# Replacements in a nanobody against a phage tail collar domain

The target was the Phage Tail Collar domain protein from Azospirillum lipoferum.

Target sequence: MMEYLISDIILLACSYVPESFLPCDGSIVPIAQYQALYSLIGTQYGGDGRTTFGLPNLKGKEPLPTLHYVICYNGYYPPRPA

Starting nanobody, numbered sequentially rather than by an antibody scheme: QVQLQESGGGLVQAGGSLRLSCTASGRTFSLAAMGWFRQAPGKEREFVATVLWDGIYTDYADSVKGRFTISRDNAKNTVYLQMNSLKPEDTAVYYCAAAERVSNLRNAEYDYWGQGTQVTVSS

A model of the two together, with the target as the first chain:
Amino acid sequence: MMEYLISDIILLACSYVPESFLPCDGSIVPIAQYQALYSLIGTQYGGDGRTTFGLPNLKGKEPLPTLHYVICYNGYYPPRPA
Amino acid sequence: QVQLQESGGGLVQAGGSLRLSCTASGRTFSLAAMGWFRQAPGKEREFVATVLWDGIYTDYADSVKGRFTISRDNAKNTVYLQMNSLKPEDTAVYYCAAAERVSNLRNAEYDYWGQGTQVTVSS
């Protein structure tokens, strides 16, 4: 089983966004659907913090133009340091 | 794997209070959500309350809002359900549940379940 933390950003060569991930394209998404991700990244990438928040925008930051970044929204919750 | 053990159930008069506890053991570092469900005889299991790892984001069934409070203590791997103003309709077996992975609380897929603890509210 692959174990990803919510908020992990990974670089992919495949042409689709896998289950449990969203594209890092700067989209504004609903908090109600992605509560766990919101609790970790807040509104630092946009959104109103009431019903929406933003995803990181990493389009054009890839080492090759055929690669794309995705962010985990459904995964293990990163524990805070002691 | 994770094992869940409930405690705190019992018999109480209507209007009374109970506090349920559920302690997780085993591989517990990844319990992104913990919560409570209940099942009355002849009824389907229903959602009661859930809480995210951060201890802040919570969700409650409408039937218990304002009367029940969920909390968690990650240092003890324990989730609590404080049940106040109990009604006979709250009579059920209460099950602790935990999800390793989460996106939102109400639709979390709960991977682990306790054996349940009986709560009986008499009139």

All structures and binding effects here were computed, not measured.

## The loops around target Tyr77 and Pro79

Round 1 put threonine in place of Asp54, a binder CDR2 residue that grazed target Ser39 and Tyr77. The predicted interaction was essentially unaffected. Thr54 rested on Tyr77 and binder Val102 met target Ala36, apparently adding little, so the starting design remained the running best.

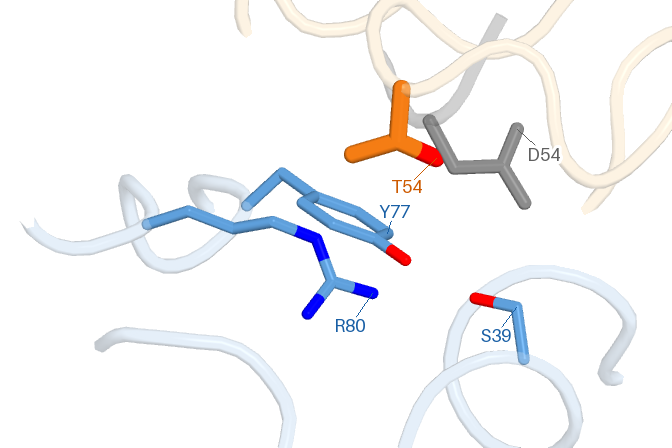
Threonine (orange) in place of Asp54 (gray), with target Ser39, Tyr77 and Arg80 in blue. Here and below, any dashes link polar atoms that lie close in one sampled model; a bond that most other predictions lack is treated as absent in the text.

Round 2 combined serine in place of Leu52, asparagine in place of Asp54 and alanine in place of Ser103. Leu52 had touched target Ala36 and Tyr77, while Ser103 had made backbone hydrogen bonds with target Gln35 and Ala36. The variant was dropped for weaker predicted binding. No reliable pose emerged, and no single replacement could be blamed.

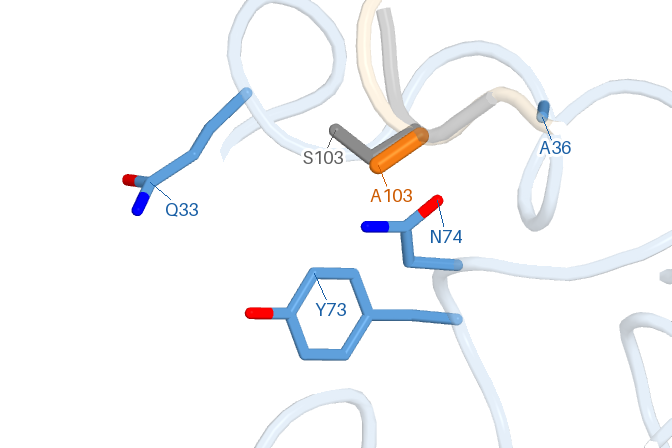
Alanine in place of Ser103, near target Gln33, Ala36, Tyr73 and Asn74.

Round 3 tried serine in place of Phe29, in CDR1, which had brushed target Pro79. In silico, affinity improved, making this the running best. Ser29 lay against Pro79, the backbones of binder Ser29 and Leu31 hydrogen-bonded to target Arg80, and binder Asp54 bonded to target Tyr77. Removing the bulky ring probably let the loop's main chain approach Arg80.

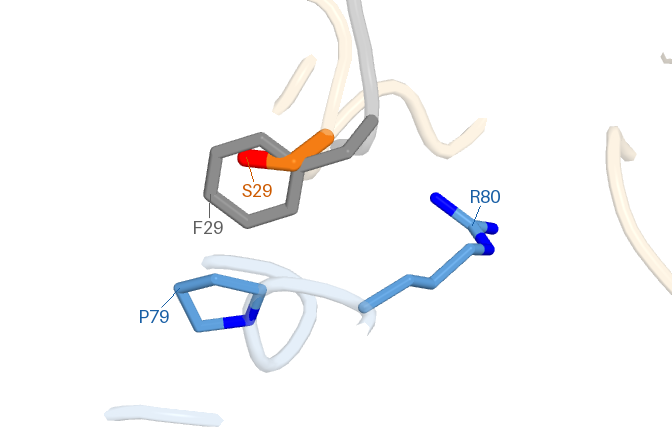
Serine in place of Phe29, near target Pro79 and Arg80, with the old binder overlaid on the new pose.

Round 4 returned to threonine in place of Asp54, which now had both the Tyr77 bond and a salt bridge to target Arg80. The variant was predicted to perform worse than the running best. Thr54 only skimmed target Ser39, suggesting that a once harmless replacement became costly when the carboxylate had partners.

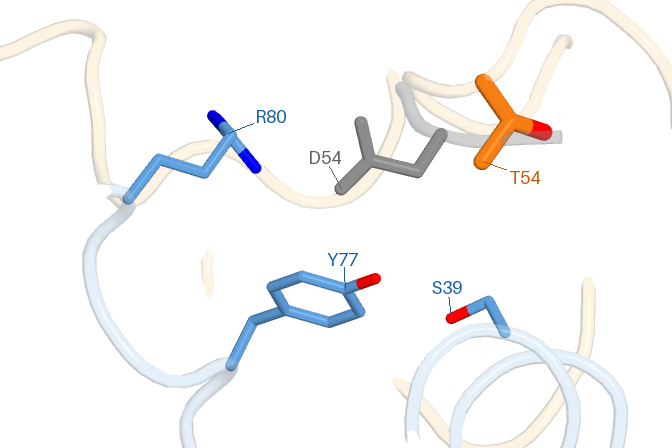
Threonine in place of Asp54, near target Ser39, Tyr77 and Arg80.

Round 5 put arginine in place of Ser30, whose hydroxyl had bonded to the backbone of target Tyr77. The effect was to reduce predicted binding. Arg30 leaned on target Pro79, probably a poor trade for that hydrogen bond.

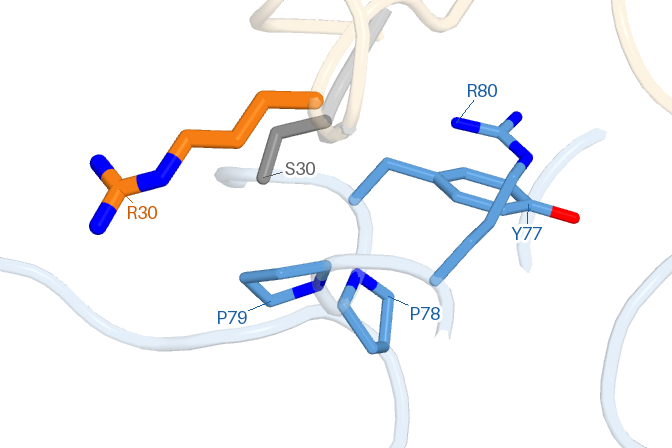
Arginine in place of Ser30, near target Tyr77, Pro78, Pro79 and Arg80.

Round 6 tested leucine in place of Ile56, a CDR2 residue without lasting target contact. The model suggested lower affinity than before. Leu56 found no partner either, and although binder Thr28 and Trp53 reached target Arg80, binder Asp54 lost its hydrogen bond and salt bridge. The different branching may have shifted the loop.

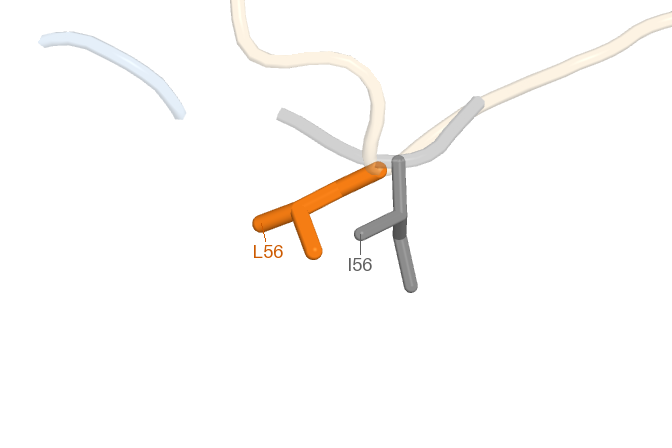
Leucine in place of Ile56, with no target residue close enough to draw.

## CDR3 beside target Gln35 and Asn74

Round 7 put threonine in place of Asn104, which had touched target Gln33 and Gln35 and bonded to the Gln33 backbone. The modelled interaction suffered. Thr104 kept the packing but lost the bond, plausibly because its hydroxyl had less reach than the amide.

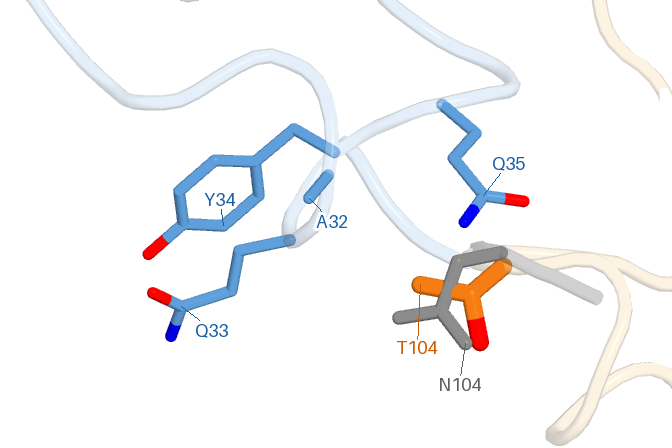
Threonine in place of Asn104, near target Ala32, Gln33, Tyr34 and Gln35.

Round 8 tried glutamine in place of Asn107, which had lightly touched target Asn74. The variant was discarded, with weaker binding expected. Gln107 held no consistent contact, a small difference that hardly explained the result.

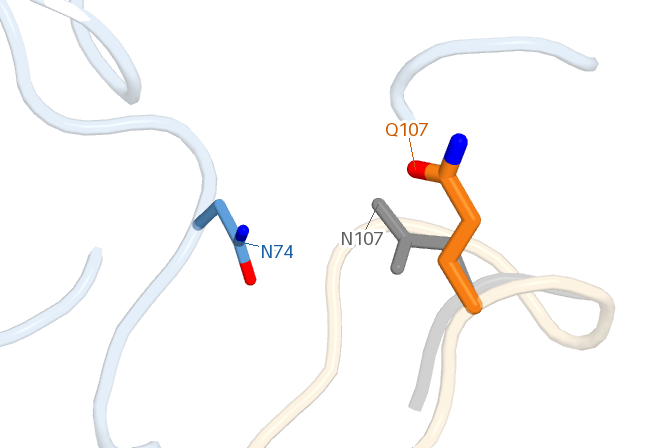
Glutamine in place of Asn107, near target Asn74.

Round 9 put glycine in place of Ser103, which had lain against target Tyr73 and Asn74 besides making its backbone bonds. Computed affinity declined relative to the running best. Gly103 kept those bonds and added one to Asn74, but lost packing and greater flexibility probably outweighed that.

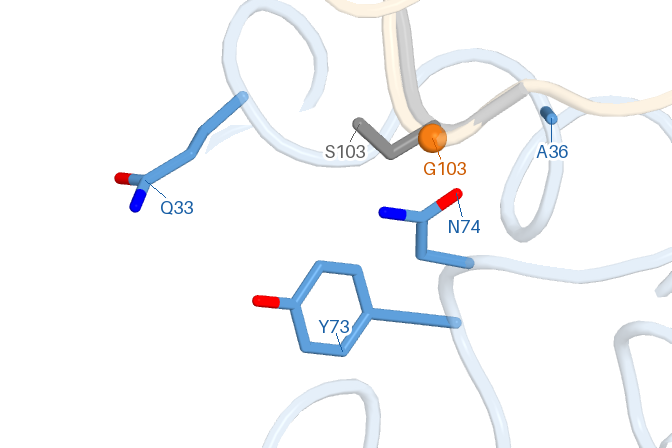
Glycine in place of Ser103, near target Gln33, Ala36, Tyr73 and Asn74.

Round 10 tested aspartate in place of Ser103, starting from the same contacts. In the model it performed far worse than the running best. No dependable pose remained, perhaps because a charged group was hard to accommodate so near the target's backbone.

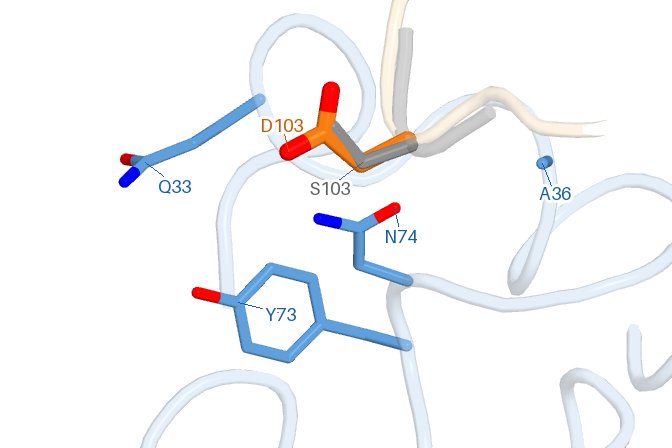
Aspartate in place of Ser103, near target Gln33, Ala36, Tyr73 and Asn74.

## CDR2 and its neighbouring loops

Round 11 combined phenylalanine in place of Leu52, threonine in place of Asp54 and leucine in place of Ile56. Leu52 had touched target Gln35, Asp54 had held target Tyr77 and Arg80, and Ile56 had lacked a partner. Together they improved predicted binding and were carried forward.

Phe52 spanned target Gln35, Ala36, Ser39 and Tyr77, Thr54 hydrogen-bonded to the Ser39 backbone, and Leu56 settled against Ser39. Binder Ser30 lost its bond to Tyr77. Since Thr54 and Leu56 had each hurt alone on this background, the larger ring may have seated the loop where they became useful, though Phe52 was never tested by itself.

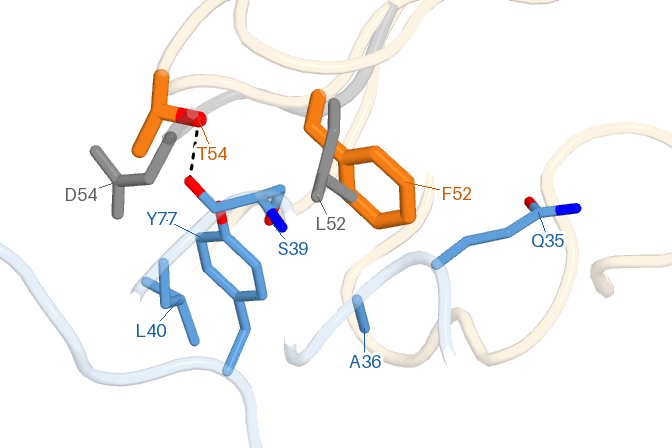
Phenylalanine in place of Leu52 and threonine in place of Asp54, near target Gln35, Ala36, Ser39 and Tyr77, with the old binder overlaid on the new pose.

Round 12 revisited arginine in place of Ser30, which now merely grazed target Pro79 and Arg80. The model suggested higher affinity, and this became the running best. Arg30 touched the same residues just as faintly, leaving the gain unexplained. Unlike in round 5, however, there was no serine hydrogen bond to lose.

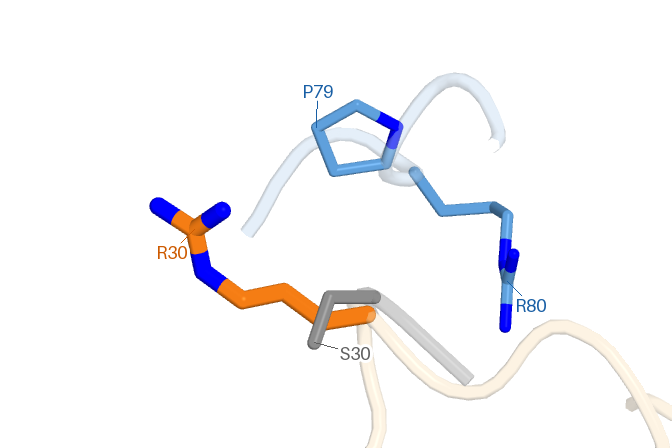
Arginine in place of Ser30, near target Pro79 and Arg80.

Round 13 brought phenylalanine in place of Ser29, aspartate in place of Thr54 and threonine in place of Ser103. Ser29 had held target Arg80 and Thr54 target Ser39, while Ser103 by now only brushed target Gln35, Ala36 and Asn74. The predicted interaction suffered badly. No trustworthy pose emerged, possibly because two anchoring sites were disturbed at once.

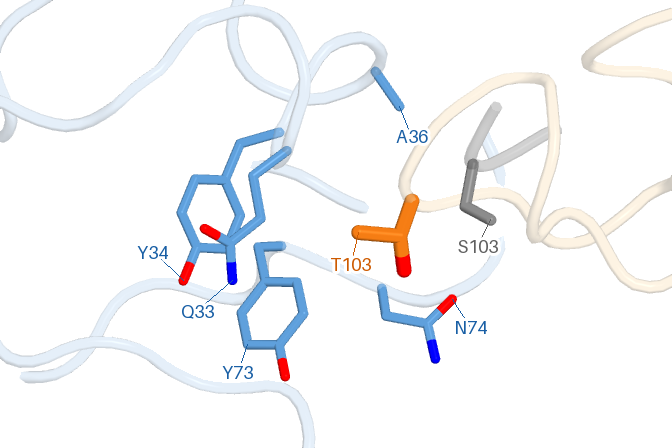
Threonine in place of Ser103, near target Gln33, Tyr34, Ala36, Tyr73 and Asn74.

Round 14 combined tryptophan in place of Ser29, phenylalanine in place of Tyr57 and histidine in place of Arg101. Ser29 had gripped target Arg80, Tyr57 had covered target Ile31, Gln35 and Tyr38, and Arg101 had formed a salt bridge with target Glu3. The variant was dropped, with far weaker binding predicted. Trp29 kept only part of the Arg80 bonding, Phe57 kept its packing, and His101 touched target Gly75 and Tyr76 without the salt bridge. Binder Thr54 also left target Ser39, and any of these losses could have contributed.

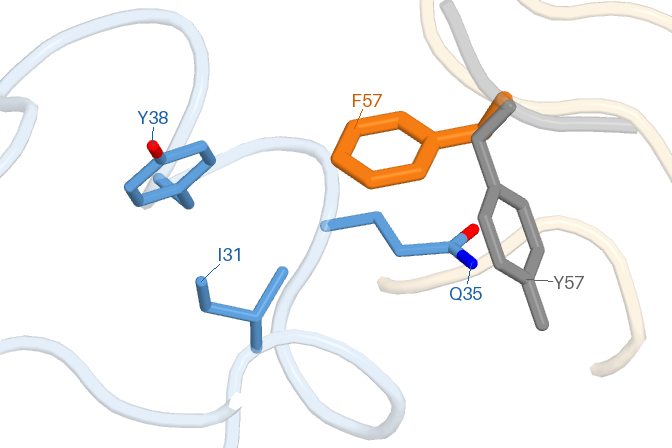
Phenylalanine in place of Tyr57, near target Ile31, Gln35 and Tyr38, with the old binder overlaid on the new pose.

Round 15 put isoleucine in place of Thr54, whose hydroxyl had bonded to the backbone of target Ser39. In silico, affinity fell far below that of the running best. Ile54 moved onto target Leu40, Tyr77 and Arg80, and binder Leu56 lost Ser39 too. The new, largely nonpolar contacts apparently could not replace the hydroxyl's hold.

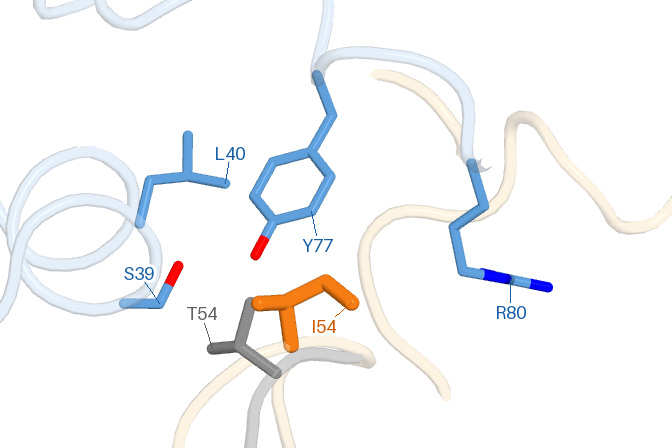
Isoleucine in place of Thr54, near target Ser39, Leu40, Tyr77 and Arg80.

Round 16 tried aspartate in place of Ser29, serine in place of Arg30 and leucine in place of Phe52. Ser29 had bonded to target Arg80, Arg30 had skimmed it, and Phe52 had bridged the target's Gln35 region and Tyr77. The variant was predicted to perform far worse than the running best. Its pose was uncertain, and losing the ring was only one possible cause.

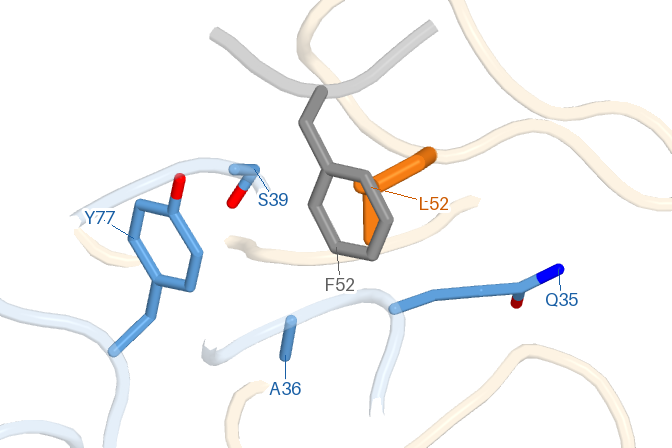
Leucine in place of Phe52, near target Gln35, Ala36, Ser39 and Tyr77.

## Around target Ala36 and Tyr38

Round 17 put glycine in place of Val102, a CDR3 residue in faint contact with target Ile6 and Ala36. The effect was a sharp reduction in modelled binding. Gly102 still grazed both, plus target Gly75, so the contacts offered no explanation. The branched valine may have been stiffening the loop.

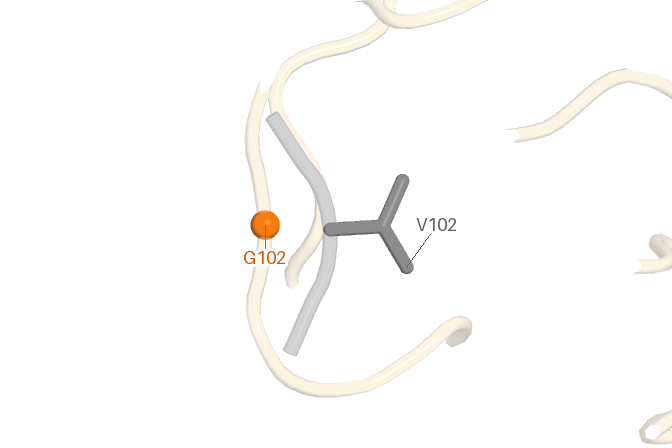
Glycine in place of Val102, with no target residue close enough to draw.

Round 18 isolated phenylalanine in place of Tyr57, whose ring had rested on target Ile31, Gln35 and Tyr38. The model suggested lower affinity than before. Phe57 kept those contacts, but as in round 14, binder Thr54 lost target Ser39 and binder Phe52 lost target Gln35. The tyrosine hydroxyl probably helped position CDR2.

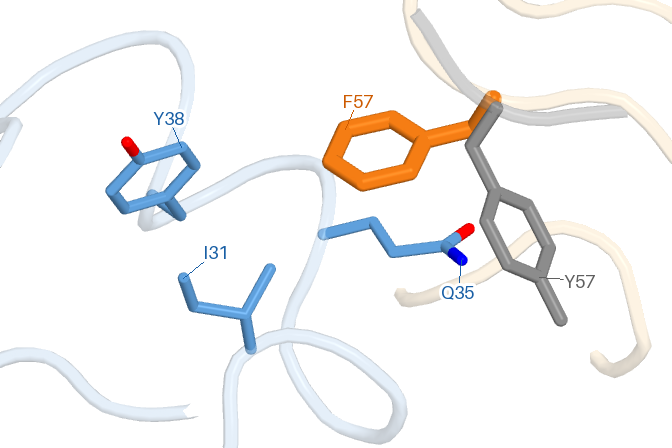
Phenylalanine in place of Tyr57, near target Ile31, Gln35 and Tyr38, with the old binder overlaid on the new pose.

## The whole interface

The best design came from round 12 and carried Ser29, Arg30, Phe52, Thr54 and Leu56. It was predicted to bind far better than the start, with a confidently modelled interface.

Final sequence: QVQLQESGGGLVQAGGSLRLSCTASGRTSRLAAMGWFRQAPGKEREFVATVFWTGLYTDYADSVKGRFTISRDNAKNTVYLQMNSLKPEDTAVYYCAAAERVSNLRNAEYDYWGQGTQVTVSS

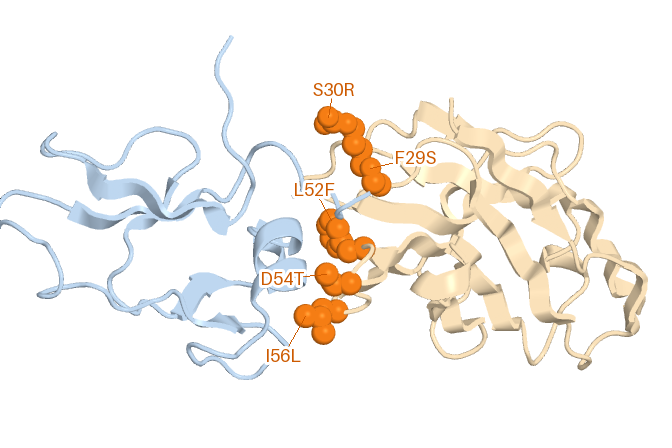
The final complex, with the target pale blue, the binder pale orange and side chains that differ from the start as orange spheres.

In the binder's CDR1, the predictions favored a small serine at position 29, with the surrounding backbone bonding to target Arg80. Arg30 helped only after CDR2 had changed. In CDR2, they favored aromatic Phe52, hydroxyl-bearing Thr54 and aliphatic Leu56 as a set around target Ser39, with binder Tyr57 over target Ile31, Gln35 and Tyr38. In CDR3, they favored keeping Val102, Ser103, Asn104 and Asn107, while positively charged Arg101 paired with target Glu3.

The predictions argued against bulk at binder position 29, glycine at 102 or 103, negative charge at 103, and removing the hydroxyl at 54 or 57.